Side-chain replacements in a minibinder against a Nocardia reductase domain

The target was a reductase C-terminal domain-containing protein from Nocardia, possibly a single domain of it.

Target sequence: MKRLPTDTGARGEDIRTTEHDGITATWFARDGVIRVVGVRDTDDAETLFDGAPSLGECFDRMPRKLWDRVRFQHRDERVSEGARSPN

The site comprised a strand around V33, the segment from S54 to D60, and an arginine-rich helical stretch from R64 to A83. The binder was a helical protein of 92 residues.

Starting sequence: QSLLEELEEESRKYLKIMKKIIKKIKKILDENGLKDKSKKLEKRGDALIKERGKSNIDYNDLEMILHLARKNLKPPLRAKVRKAYKKVVKSN

All structures and binding outcomes were computed rather than measured. Each trial made replacements in the binder and was compared with the reference, the best design up to that point.

In trial 1, E51→W in the second helix was predicted to compromise affinity. The glutamate had formed a salt bridge with target R64, whereas tryptophan only grazed target R64 and D68, suggesting that bulk was a poor substitute for charge.

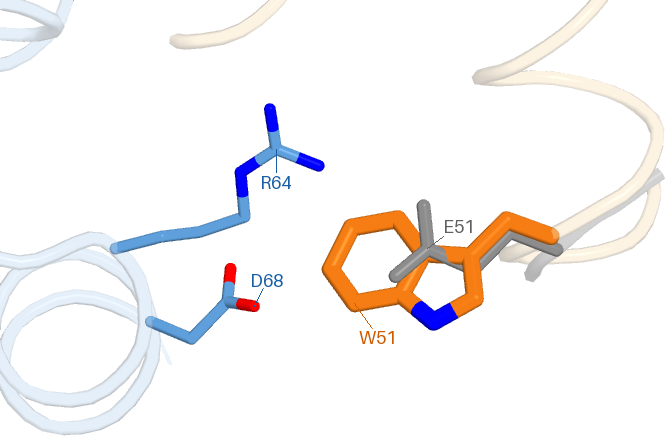
E51→W beside target R64 and D68, with the old side chain gray, the new one orange and target residues blue. Only one of the repeated predictions is pictured each time, with dashes for its possible hydrogen bonds; a bond that most other predictions lack is treated as absent in the text.

In trial 2, the variant with L3→K, S55→A and K71→N was predicted to bind less strongly. Binder K3 brought positive charge near target R78, and binder N71 lost the salt bridge to target D60. Either could have outweighed the backbone hydrogen bond that binder A55 gained with target R75.

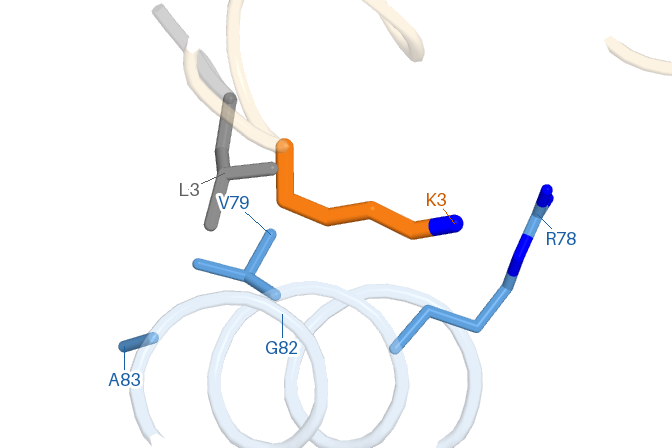
L3→K beside target R78, V79, G82 and A83.

In trial 3, R52→K and H67→N yielded a binder expected to grip far less firmly. The arginine had paired with target D68, and the histidine had hydrogen-bonded to target D60. The variant could not be placed reliably, leaving the cause unresolved.

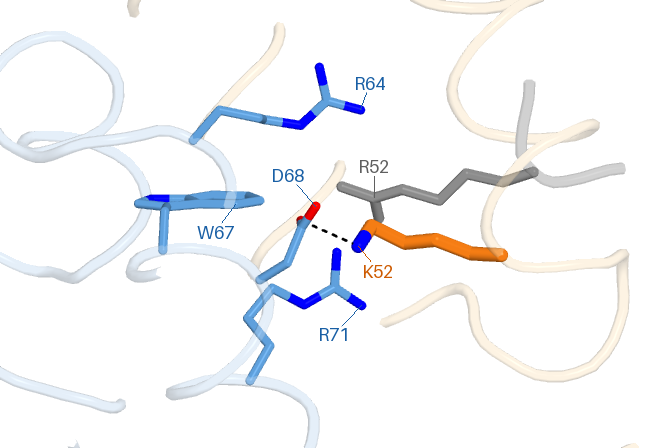
R52→K beside target R64, W67, D68 and R71.

In trial 4, D61→E, E63→Y and K71→E left a much weaker predicted binder, with no dependable binding geometry. The original residues had engaged target R71, S54 and D60, respectively. Reversing the charge opposite D60 was a plausible liability, though it was not tested alone.

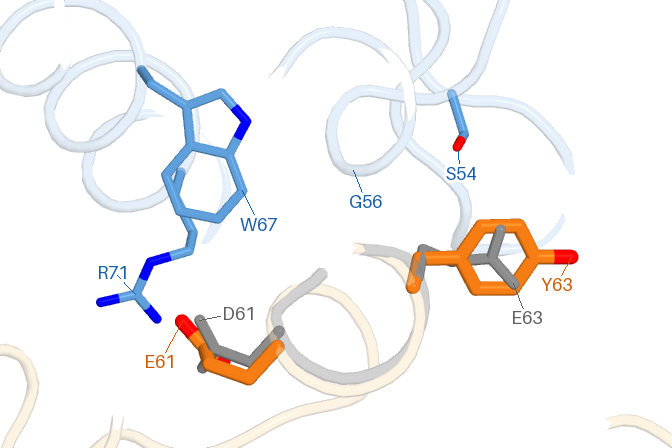
E63→Y and D61→E, overlaid on the earlier design's pose, beside target S54, G56, W67 and R71.

In trial 5, L7→A with M64→F appeared to render the modelled binder far less potent. The leucine had rested against target R75 and V79, and the methionine against target G56, F59 and W67. Both packing sites changed at once, and no credible complex emerged to separate the effects.

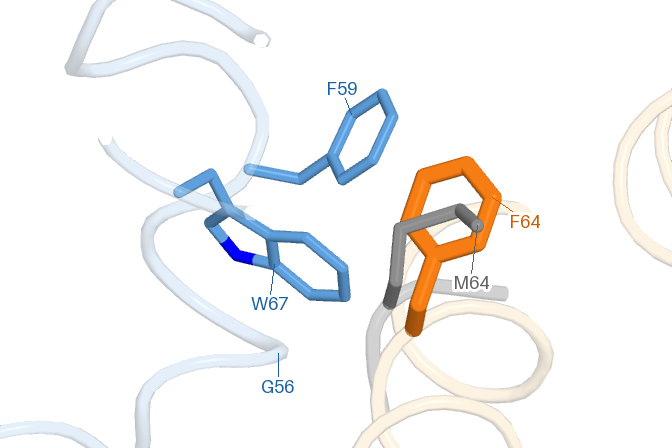
M64→F beside target G56, F59 and W67.

In trial 6, R52→Y improved predicted binding and became the reference. The arginine, although paired with target D68, had sat close to the like charges of target R64 and R71. Tyrosine hydrogen-bonded to all three and packed against target D68, R71 and F72. A neutral, polar ring apparently suited this patch of mixed charge.

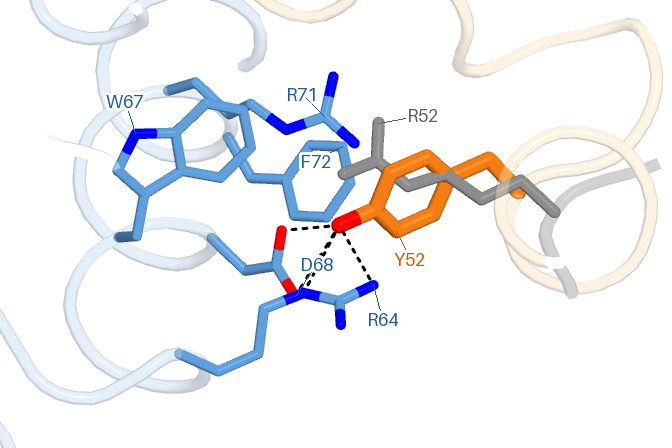
R52→Y beside target R64, W67, D68, R71 and F72.

In trial 7, L68→F in the third helix severely compromised computed affinity. Leucine had packed against target F59, but phenylalanine found no lasting contact, and binder Y52 lost its hydrogen bonds to target R64 and R71. The larger ring may have disturbed the local fit.

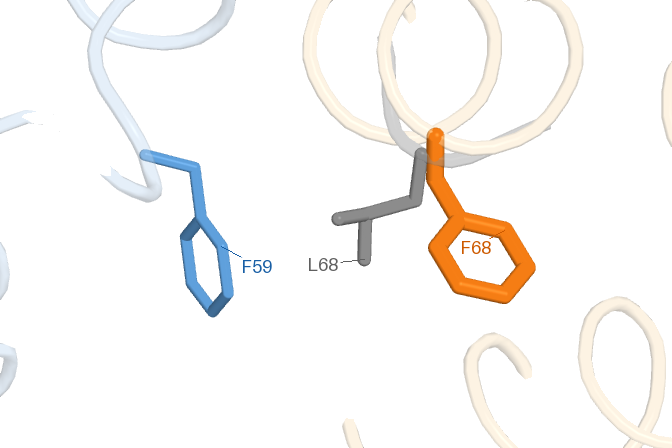
L68→F beside target F59.

In trial 8, the variant with E51→K, H67→L and R70→Q was expected to bind much less strongly. Binder K51 turned the attraction to target R64 into likely repulsion, and binder L67 touched target F59 but gave up the hydrogen bond to target D60. Binder position 70 had no persistent contact in either form.

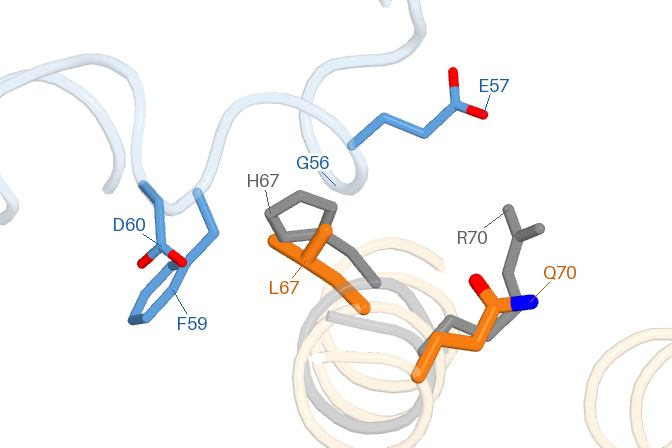
H67→L and R70→Q, with target G56, E57, F59 and D60.

In trial 9, D61→L and E63→Y gave a firmer predicted grip, and both were carried forward. Leucine traded a salt bridge with target R71 for packing on target W67. Tyrosine removed a negative charge near target E57 and lay against target V33 and S54. Added nonpolar contact and reduced repulsion may both have helped.

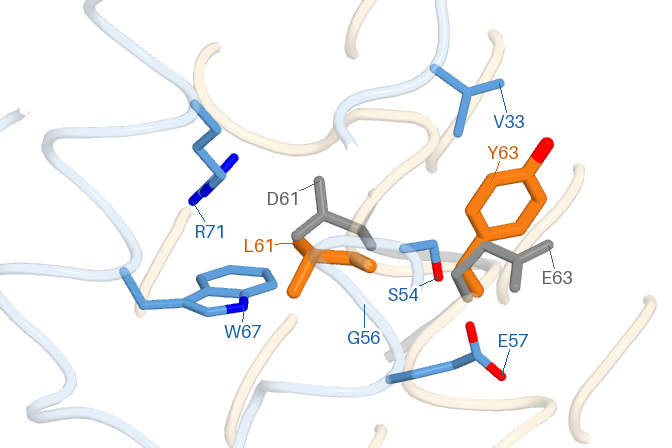
E63→Y and D61→L beside target V33, S54, G56, E57, W67 and R71.

In trial 10, L3→M with Y52→F produced a much weaker binder in the prediction. Methionine kept the leucine's contact with target V79. Phenylalanine packed against target R64, W67 and R71 but lacked the tyrosine's hydrogen bonds to target R64 and D68, making the missing hydroxyl the likelier cause.

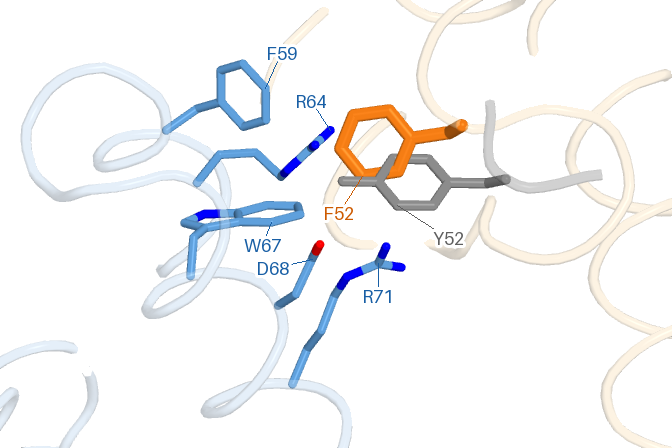
Y52→F beside target F59, R64, W67, D68 and R71.

In trial 11, L3→A, Y59→K and M64→L raised predicted potency, and all three entered the reference. Alanine touched target G82 as well as V79. Lysine stayed against target V33 and hydrogen-bonded to the target backbone at D31, where tyrosine had used G32 and I34. Binder L64 kept the methionine's contact with target F59 and exchanged target G56 for W67, while binder N60 gained a hydrogen bond to the backbone of target I34. No single replacement could be credited.

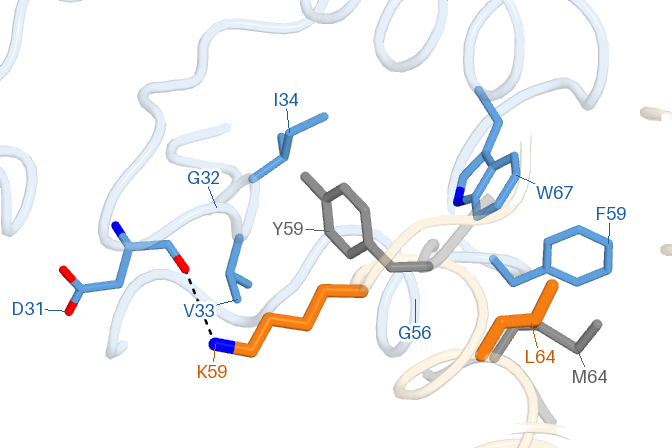
Y59→K and M64→L beside target D31, G32, V33, I34, G56, F59 and W67.

In trial 12, E42→K, N56→D and K90→A greatly impaired modelled binding. Binder positions 42 and 90 made no sustained target contact, and binder D56, in a loop, gained a salt bridge with target R75. Some packing was lost at binder A3, L7 and L61, but the contacts did not readily explain so large a decline.

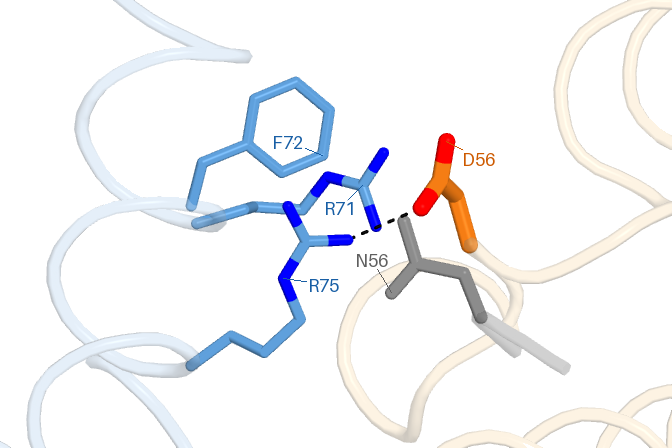
N56→D beside target R71, F72 and R75.

In trial 13, K40→R, N56→D and Y63→Q sharply reduced expected affinity. Binder position 40 stayed clear of the target, and glutamine kept the tyrosine's contact with target V33 but not S54. The aspartate again paired with target R75 while binder L7 lost target R78, casting suspicion on N56→D without isolating it.

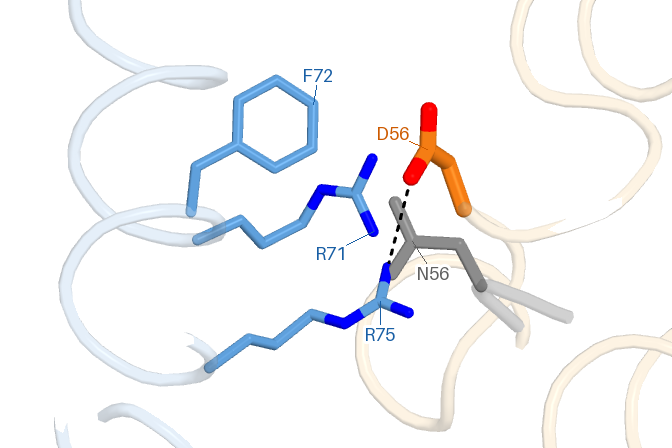
N56→D with target R71, F72 and R75.

In trial 14, the K71→H variant was predicted to bind far less strongly. The lysine, in the loop after the third helix, had formed a salt bridge with target D60. Histidine, shorter and mostly uncharged, held no stable contact, implying that this ion pair mattered.

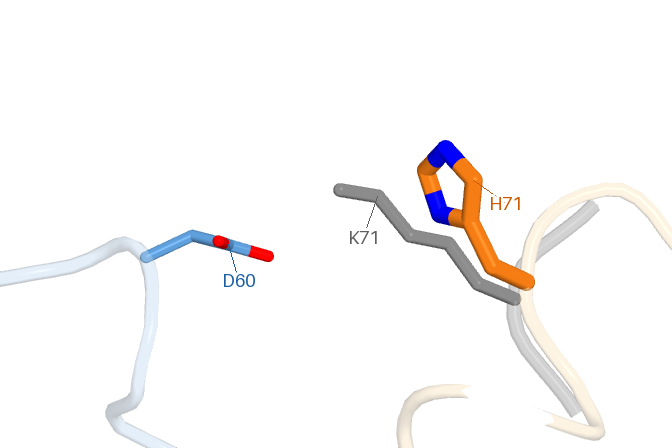
K71→H beside target D60.

In trial 15, E10→D, Y63→A and L64→F yielded a binder predicted to grip about as firmly, and the reference was retained. Aspartate lost the salt bridge to target R78, and alanine lost the packing on target V33 and S54. Phenylalanine lay against target G56, F59 and D60 instead of F59 and W67, and binder R44 gained a salt bridge with target D60. Gains may have offset losses.

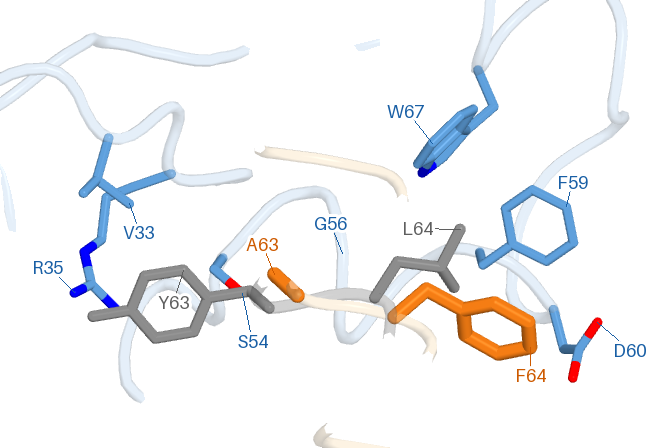
L64→F and Y63→A beside target V33, R35, S54, G56, F59, D60 and W67.

In trial 16, L7→I, Y52→N and H67→R left a far weaker predicted binder that could not be positioned with confidence. The replaced residues had packed on target R75, R78 and V79, hydrogen-bonded to target R64 and D68, and hydrogen-bonded to target D60, respectively. Their separate roles in the loss remained unknown.

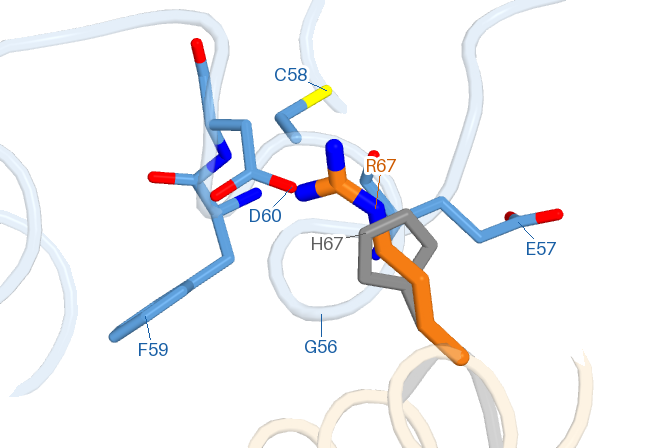
H67→R, overlaid on the earlier design's pose, beside target G56, E57, C58, F59 and D60.

The best design overall came from trial 11 and carried L3→A, R52→Y, Y59→K, D61→L, E63→Y and M64→L. It was predicted to bind far better than the starting design, with a confidently modelled interface.

Final sequence: QSALEELEEESRKYLKIMKKIIKKIKKILDENGLKDKSKKLEKRGDALIKEYGKSNIDKNLLYLILHLARKNLKPPLRAKVRKAYKKVVKSN

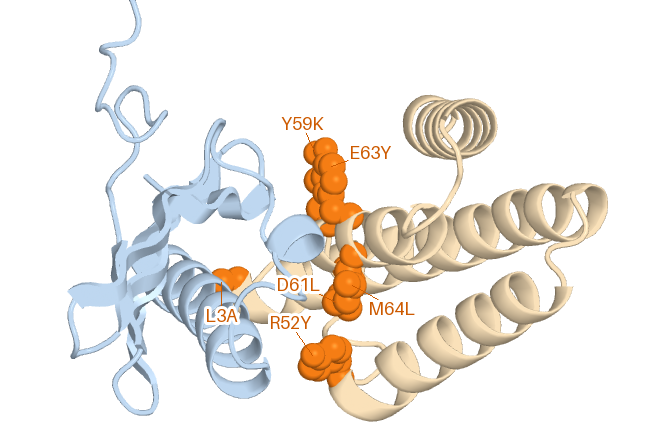
The final complex, with the target pale blue, the binder pale orange and side chains that differ from the start as orange spheres.

The predictions favored a binder that covered the target's nonpolar residues and met its charges selectively. Single replacements gave the clearest guidance: tyrosine at binder position 52 facing target R64 and D68, glutamate at 51 for target R64, lysine at 71 for target D60, and leucine rather than phenylalanine at 68. Combined replacements supported leucines at binder positions 61 and 64 over target W67 and F59, along with K59 and Y63 against target V33, although positions 63 and 64 tolerated a joint change. Binder L7 against target V79, H67 at target D60 and a neutral N56 beside target R75 seemed worth keeping. On the same predictions, the things to avoid were losing the hydroxyl at binder position 52, breaking the salt bridges at 51 and 71, and placing positive charge beside the target's arginines.